Designing an antibody against a DUF5063 domain-containing protein

A methionine, set on a helix among hydrophobic and charged neighbours, marks the site studied here on a DUF5063 domain-containing protein from Actinomycetes. The binder is an antibody Fv. Every structure is predicted, and every binding outcome is inferred from those predictions rather than measured.

Target: MSEDLTEFTAEIADQVESFIIAVTEVARGEAPDQAVSMLLLEVSQLLLAGGRLGAIVDVIPEERFEPDVGPDPDVDDLRERLAKLLAPIDTYTEVFDPYDPTVEPMTCRLSDDLADVVADLMHGLQHYRAGRPSEALWWWQFSYLANWGSTASAALRALQSVVAHVRLDAADSAEEFGESR

Starting design: VH: EVQLQESGPSLVKPSQTLSLTCSVTGDSFIRQQWSWIRKFPGNKLEYMGYIWVDIDIYYHPSLKSRISITRDTSKNQYYLQLNSVTTEDTATYYCASNAPEVWGAGTTVTVSS VL: DIVLTQSPATLSVTPGDSVSLSCRASQSVGSTLHWYQQKSHESPRLLIKYASELESGIPSRFSGSGSGTDFTLSINSVETEDFGMYFCQQSNSDPWTFGGGTKLEIK

Modelled complex:
């Protein structure tokens, strides 16, 4: 793998690690009032990394993807903690492919989205930590285009909408009192 | 700078559970991968498993049915629990950081009646 | 399981000699092979990662080479503090395994 891609892969790996750490820390529920804004920030940063993955040429791994070097990550506990933490806002409606006219609106859950994104990112991180950076980079690029890119984008829209509702509702209340004159 | 220290019993009876604690100082406990490795008499090393952020847990396949690795971020500690021990589990047990440049001092555990 | 065979089992040398320690894998591990040193009454320490990457703080007299199934740890001009056990370890395939070790001793 070229020196430029080696440095890029290390940057992506760091961003992947930071996202996973941040989501799992938020899921502990020790700062519930900050959860939505922290998740919005983290998903935003991840999607910037995703945009960089989408902007480079297709990655070709140096070796076959065998062997798979790790167990599948178990994100069930993470999903359940996020569902409890986000319960009032967990469920939302989304259309995942706006260019497919046959796709109907779907019920989605932020807890599922975040856990599924973490699981995808972990698969690439397992390759990276096993000393296979080109396989890791290929996986992150492929899975960005195939899955977690759209999942994280949907989660971003939902999180931003929550922040907007909260902030504009408070502003509407203030304007209501000031404008009643 | 990371420092690790194992603690726990030096003698365990067969069929009991071996429980060890690794206390971590001098680094961010949350971000690191935390491992257990053991060295048998005769200098054979075995990588037992690791934990990272509670969702990335690896166990050696031969131990999978009786091993548990957990952590407590409030205490900066992580734990090894090995059930149903036999004399073949007699070893020196090490905790170690992820990218593991840093190992604990090791604790020798003897499984004997 | 991937078996790592280290040879020789014991290597007796005089300080100042240059030595090579062998690690052979029963099937390819690519470059995901690491080398550790353990001196008497000490914990293991990482010397070389990914076959040839020298760990920070390790003297430059240590070097690693190889890929696939055949790996070598080289020590250029052995010093008295280098005596002890040397282990290779692969992290390519589950389960992750160690070699049986080479004892480097003074002669």
């Amino acid at each position: 793998m070229s020196e430029d891609l080696t440095e890029f892969t290390a940057e992506i790996a760091d961003q992947v690690e930071s996202f996973i750490i941040a989501v799992t820390e938020v899921a502990r529920g020790e700062a519930p009032d900050q959860a939505v804004s922290m998740l919005l920030l983290e998903v935003s940063q991840l999607l910037l990394a995703g945009g960089r993955l989408g902007a480079i040429v297709d990655v070709i791994p140096e070796e076959r993807f065998e062997p798979d070097v790790g167990p599948d990550p178990d994100v069930d506990d993470l999903r359940e903690r996020l569902a409890k933490l986000l319960a009032p806002i967990d469920t939302y409606t989304e259309v995942f492919d706006p260019y497919d006219p046959t796709v109907e609106p779907m019920t989605c859950r932020l807890s599922d989205d975040l856990a599924d994104v973490v699981a995808d990112l972990m698969h690439g991180l397992q390759h990276y930590r096993a000393g296979r950076p080109s396989e890791a980079l290929w996986w992150w690029q492929f899975s960005y285009l195939a899955n977690w890119g759209s999942t994280a984008s949907a989660a971003l829209r939902a999180l931003q909408s929550v922040v907007a509702h909260v902030r504009l509702d408070a502003a509407d209340s203030a304007e209501e009192f000031g404008e009643s004159r | 700078e990371v420092q690790l220290q194992e603690s726990g019993p030096s003698l365990v009876k067969p069929s009991q559970t071996l429980s060890l604690t690794c206390s971590v100082t001098g680094d961010s406990f949350i971000r690191q991968q935390w491992s257990w490795i053991r060295k048998f008499p005769g200098n054979k090393l075995e990588y037992m498993g690791y934990i990272w952020v509670d969702i990335d847990i690896y166990y050696h396949p031969s131990l999978k049915s009786r091993i548990s690795i957990t952590r407590d971020t409030s205490k900066n500690q992580y734990y090894l629990q090995l059930n149903s021990v036999t004399t073949e589990d007699t070893a020196t047990y090490y905790c170690a950081s992820n990218a593991p440049e840093v190992w604990g001092a090791g604790t020798t555990v003897t499984v004997s009646s | 399981d991937i078996v790592l065979t280290q040879s020789p089992a014991t290597l007796s040398v005089t300080p100042g000699d240059s030595v090579s320690l062998s690690c052979r894998a029963s099937q390819s591990v690519g470059s995901t092979l690491h080398w550790y040193q353990q001196k008497s009454h000490e914990s293991p320490r990482l010397l070389i990662k990914y076959a040839s990457e020298l760990e920070s703080g390790i003297p430059s007299r240590f070097s690693g080479s190889g890929s696939g199934t055949d790996f070598t740890l080289s020590i250029n001009s052995v010093e008295t503090e280098d005596f002890g056990m040397y282990f290779c370890q692969q992290s390519n395939s589950d389960p992750w395994t160690f070699g049986g070790g080479t004892k480097l001793e003074i002669k």

The prefixes H: and L: mark the antibody's heavy and light chains, and target residues have no prefix. Numbering is sequential along each chain.

At the start, H:W52 in CDR-H2 lies against that methionine, M122, along with E17, I20, I21, L125 and R129. The light chain rests on a target loop at G131. Each trial modifies the working design, the best so far, and is compared with it.

1. Problem: How would H:V53L, L:S31K and L:T32F change engagement with the target? Solution: They greatly strengthen predicted engagement. In CDR-H2, H:V53 touches T24, whereas the longer leucine reaches the hydrophobic pair I20 and I21. In CDR-L1, L:F32 keeps threonine's contact with G131 and adds R132, while L:K31 grazes G131 where serine has no steady partner. Better nonpolar packing plausibly outweighs a lost hydrogen bond from L:Y50 to the R129 backbone, though no substitution can be credited alone. All three enter the working design.

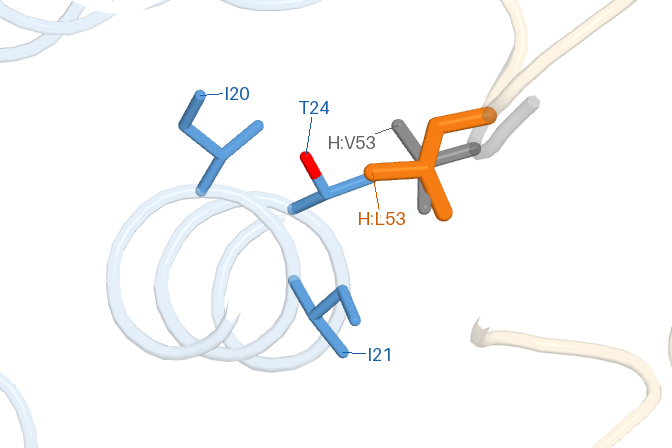
H:V53L beside I20, I21 and T24, with the old side chain gray, the new one orange and target residues blue. Throughout, dashed lines are the polar contacts of just the one model drawn; the text goes by what most predictions agree on, which may be fewer bonds.

2. Problem: Do H:R31I and L:F32D undermine what the working design does well? Solution: Yes, predicted binding is far worse. H:R31 in CDR-H1 forms a salt bridge with E17 and leans on I21, while L:F32 covers G131 and R132. The variant has no reliable placement, perhaps because isoleucine cannot pair with an acid and aspartate lacks the ring's broad surface. Neither substitution is kept.

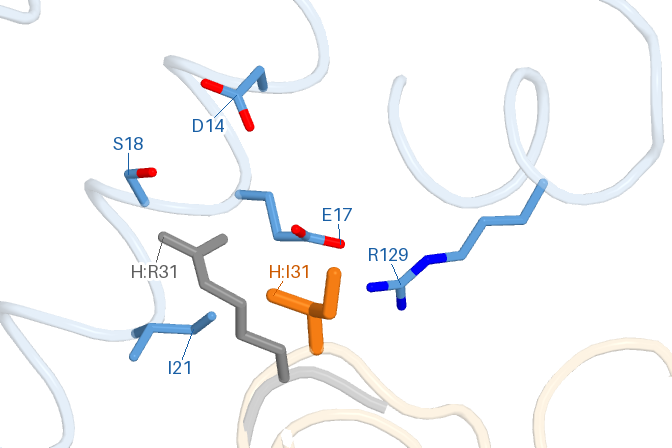
H:R31I, overlaid on the working design's pose, near D14, E17, S18, I21 and R129.

3. Problem: Does binding get worse or better with L:D94Y? Solution: Better, the prediction says. This CDR-L3 aspartate has no steady partner. Tyrosine lies along D68, V69, G70 and P71 and gains a backbone hydrogen bond with D68. The ring probably supplies useful surface, and removing a negative charge near D68 may also help. L:Y94 is carried forward.

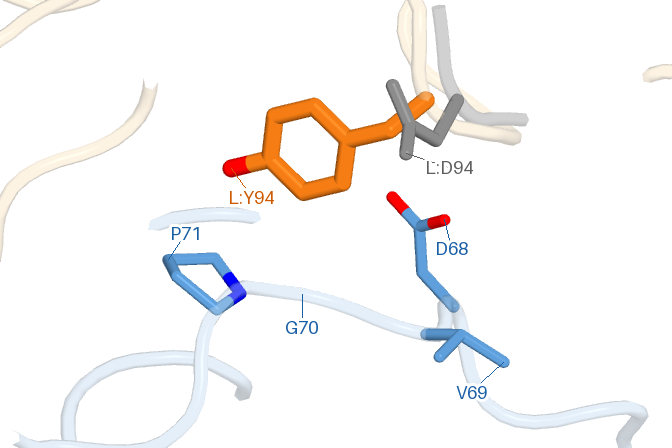
L:D94Y beside D68, V69, G70 and P71.

4. Problem: Can you tell whether L:K31S with L:W96Y improves or worsens binding? Solution: The pair greatly worsens modelled binding. Serine gives up lysine's faint touch on G131. In CDR-L3, L:Y96 brushes A130, where tryptophan makes no lasting contact, and L:Y94 loses P71. These small shifts do not explain so large a drop. The working design stands.

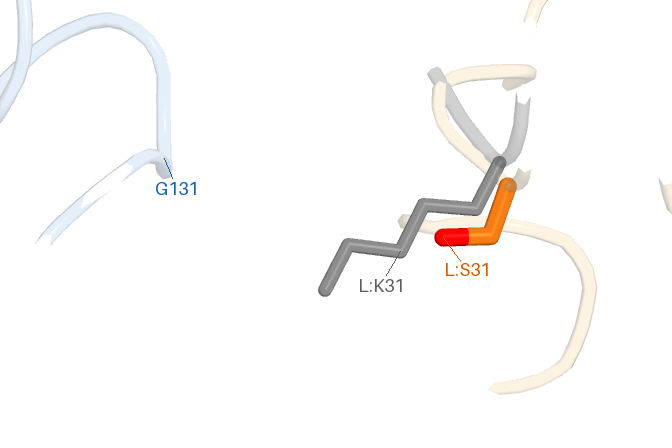
L:K31S near G131.

5. Problem: How would L:Y50V change engagement with the target? Solution: It weakens predicted engagement. The CDR-L2 tyrosine rests on G131, which the shorter valine scarcely reaches. Elsewhere, L:N92 loses its hydrogen bond to R132 and L:Y94 leaves P71. New contacts from H:R31 to R129, and from L:K31 and L:F32 to E63, apparently fail to compensate. Tyrosine stays.

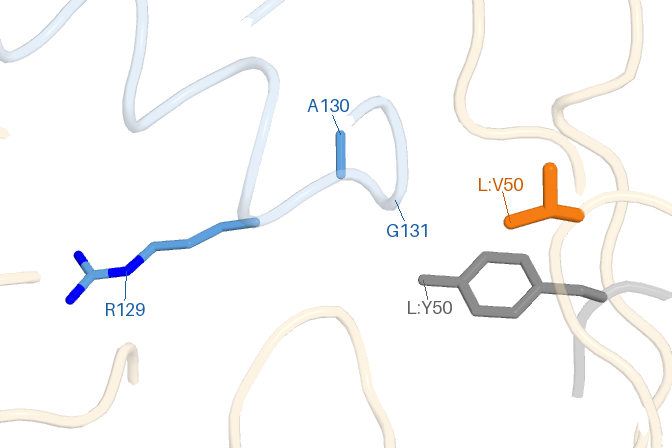
L:Y50V beside R129, A130 and G131.

6. Problem: Do L:G30S and L:E53T undermine the working design? Solution: No, predicted binding keeps pace. In CDR-L1, serine adds a hydrogen bond to E63 where glycine has no partner. At L:53 in CDR-L2, neither residue steadily meets the target. The new bond may merely replace bonds to water. With no clear gain, the pair is set aside.

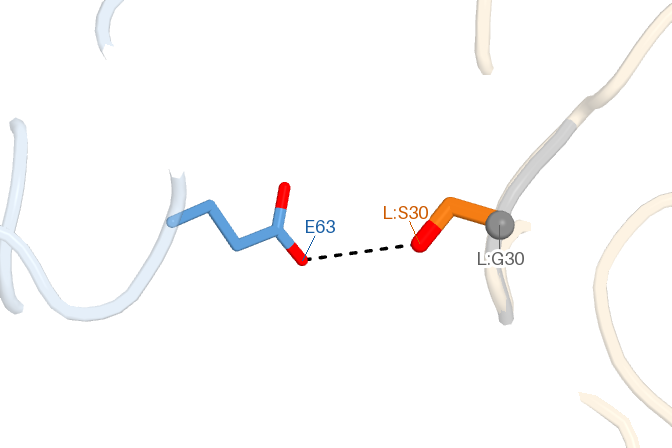
L:G30S near E63.

7. Problem: Does binding get worse or better with H:W52F and H:L53K? Solution: Far worse, by prediction. H:W52 spans the patch around M122, and H:L53 covers I20 and I21. The variant finds no dependable pose, so its contacts are unknown. Placing a charged lysine against two isoleucines is a plausible cost, but this trial cannot separate it from the effect of the smaller ring. Both are dropped.

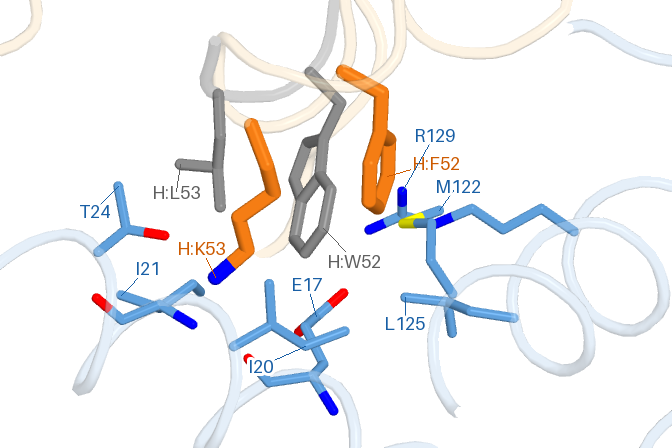
H:W52F and H:L53K, overlaid on the working design's pose, near I20, I21, M122, L125 and R129.

8. Problem: Can you tell whether H:L53I, H:D56T and L:Y94L improve or worsen binding? Solution: They sharply worsen expected binding. Isoleucine changes the branching beside I20 and I21. Threonine replaces a CDR-H2 aspartate that touches M122 and hydrogen-bonds to Q126. Leucine removes the ring lying along D68 to P71. No trustworthy arrangement emerges, and any of the three could be responsible. None is retained.

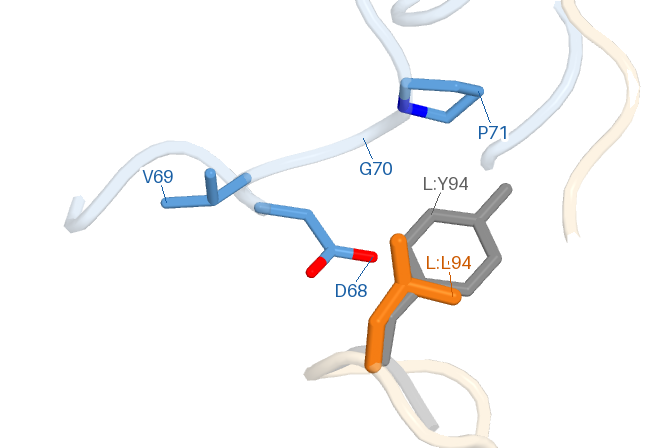
L:Y94L, overlaid on the working design's pose, beside D68, V69, G70 and P71.

9. Problem: How would H:W52F with L:W96Y change engagement? Solution: The pair strengthens computed engagement. Phenylalanine keeps M122, L125 and R129 but releases E17, I20 and I21. Meanwhile H:L53 and H:I55 gain M122, and H:R31 adds a salt bridge to D14, although L:Y94 loses P71. Neither residue at L:96 steadily touches the target. The smaller ring at H:52 may let its neighbours settle closer, but an indirect contribution from L:Y96 is possible. The result also casts suspicion on L:K31S in trial 4 and H:L53K in trial 7. H:F52 and L:Y96 join the working design.

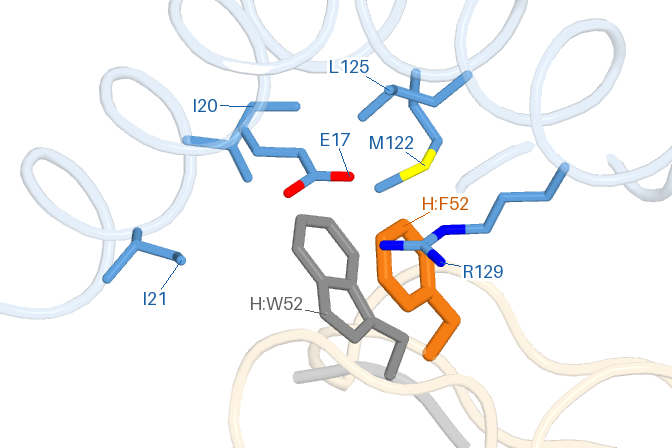
H:W52F among E17, I20, I21, M122, L125 and R129.

10. Problem: Does L:F32Y undermine what the working design does well? Solution: Yes, it severely undermines predicted binding. Phenylalanine lies against G131 and R132. Tyrosine keeps R132 but trades G131 for E63, and H:L53 loses M122. The added hydroxyl may shift the ring enough to disturb how both chains sit. Phenylalanine stays.

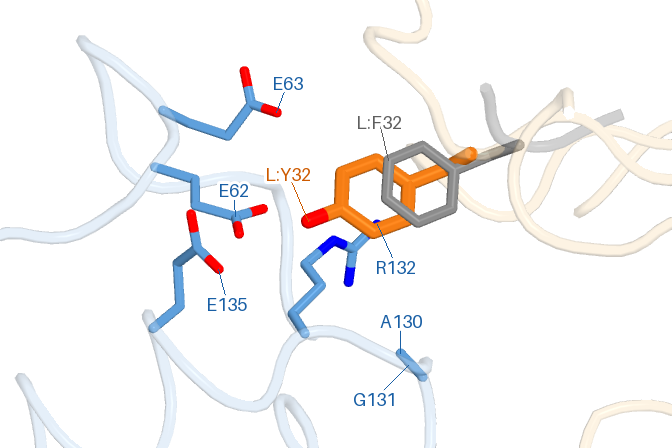
L:F32Y with nearby target residues including E63, G131 and R132.

11. Problem: Does binding get worse or better with H:L53Y? Solution: Much worse, as modelled. Leucine fits against I20, I21 and M122, whereas the tyrosine variant cannot be placed with any certainty. Its bulky, rigid ring and polar tip probably suit this hydrophobic spot poorly. Leucine is retained.

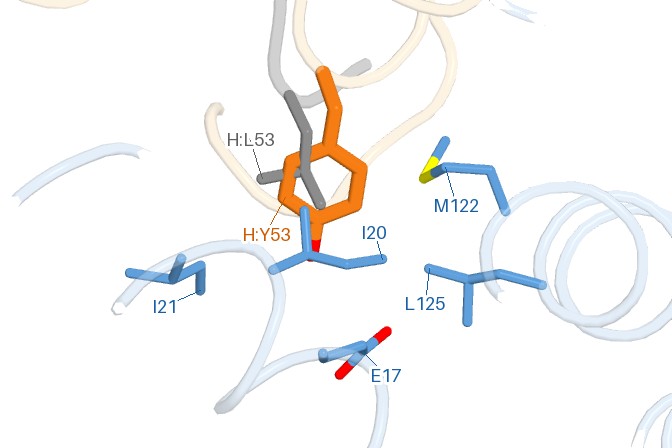
H:L53Y among E17, I20, I21, M122 and L125.

12. Problem: Can you tell whether H:R31Y, H:I57M and L:F32K improve or worsen binding? Solution: They greatly worsen predicted binding. H:R31 pairs with D14 and E17, hydrogen-bonds to S18 and touches I21. H:I57 in CDR-H2 only skims P71, while L:F32 covers G131 and R132. The variant has no settled pose. Lost salt bridges and a positive lysine near R132 are both plausible causes. The working design is unchanged.

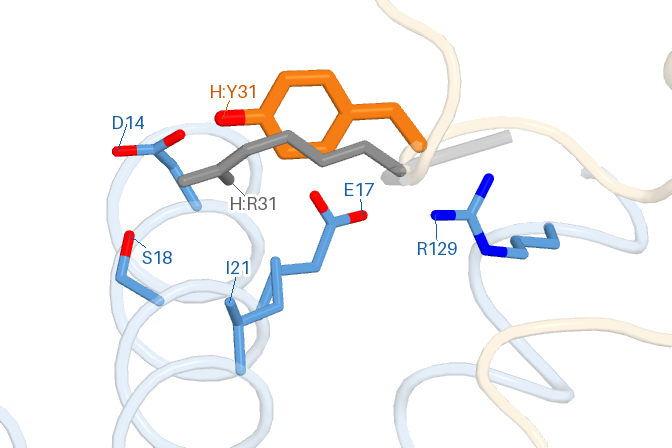
H:R31Y, overlaid on the working design's pose, near D14, E17, S18, I21 and R129.

13. Problem: How would H:Y50L change engagement with the target? Solution: It drastically weakens modelled engagement. This CDR-H2 tyrosine only grazes P71, yet with leucine no convincing complex emerges. Target contacts do not explain the result, though the ring may support the antibody's own loops. Tyrosine stays.

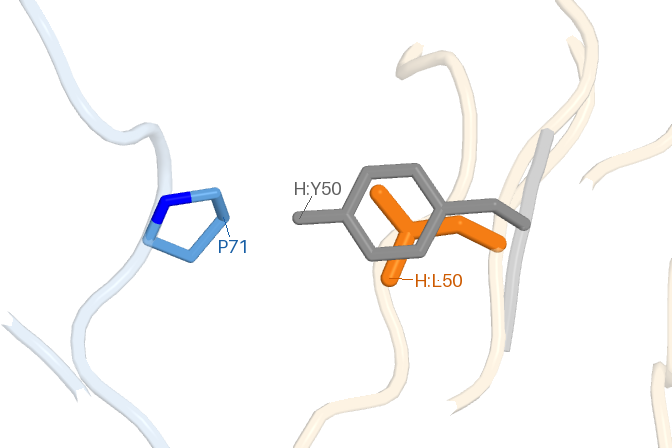
H:Y50L near P71.

14. Problem: Do H:R31L and H:N98Q undermine the working design? Solution: Yes, expected binding falls steeply. Leucine cannot reproduce arginine's polar bonds to D14, E17 and S18. H:N98 in CDR-H3 has no steady target partner, although lengthening it could disturb that loop. The variant's placement is uncertain, so arginine's loss is only the leading suspect. Neither substitution is kept.

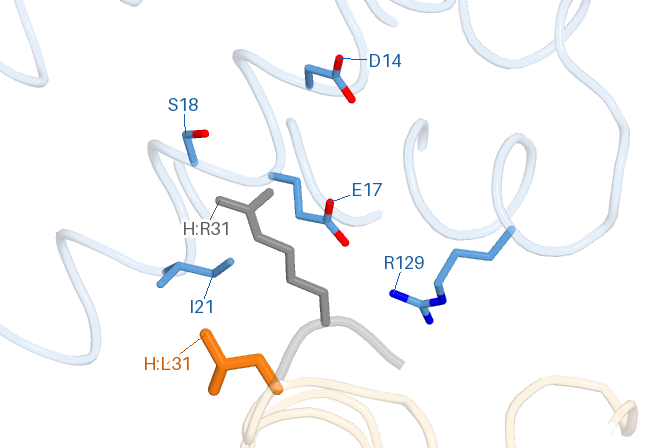
H:R31L near D14, E17, S18, I21 and R129.

The best design overall comes from trial 9 and is predicted to bind far better than the start. It carries H:W52F, H:V53L, L:S31K, L:T32F, L:D94Y and L:W96Y.

Final design: VH: EVQLQESGPSLVKPSQTLSLTCSVTGDSFIRQQWSWIRKFPGNKLEYMGYIFLDIDIYYHPSLKSRISITRDTSKNQYYLQLNSVTTEDTATYYCASNAPEVWGAGTTVTVSS VL: DIVLTQSPATLSVTPGDSVSLSCRASQSVGKFLHWYQQKSHESPRLLIKYASELESGIPSRFSGSGSGTDFTLSINSVETEDFGMYFCQQSNSYPYTFGGGTKLEIK

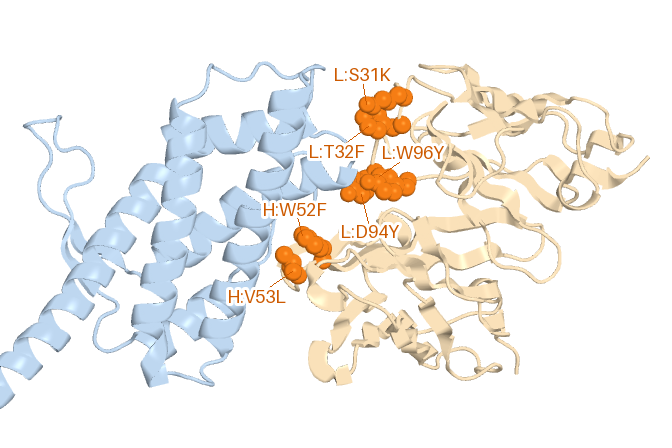
The whole final complex, with the target pale blue, the binder pale orange and side chains that differ from the start as orange spheres.

For this target, the predictions favor a hydrophobic core of moderately sized side chains, with H:F52, H:L53 and H:I55 around M122 and the leucine also covering I20 and I21. Polar bonds surround it: H:R31 meets D14, E17 and S18, H:D56 meets Q126, and the H:I55 backbone pairs with that of D74.

Against the target's loops, they favor aromatic rings: L:F32 and L:Y50 at G131, L:Y94 at G70 and H:Y58 at P71, with L:N92 hydrogen-bonding to R132. H:Y50, and possibly L:K31, appear worth keeping despite scant contact.

They disfavor tyrosine at H:53 or L:32, and a smaller aliphatic residue in place of either H:Y50 or L:Y50. On the less direct evidence of combined substitutions, they also favor keeping charge away from H:53 and L:32 and preserving the arginine at H:31.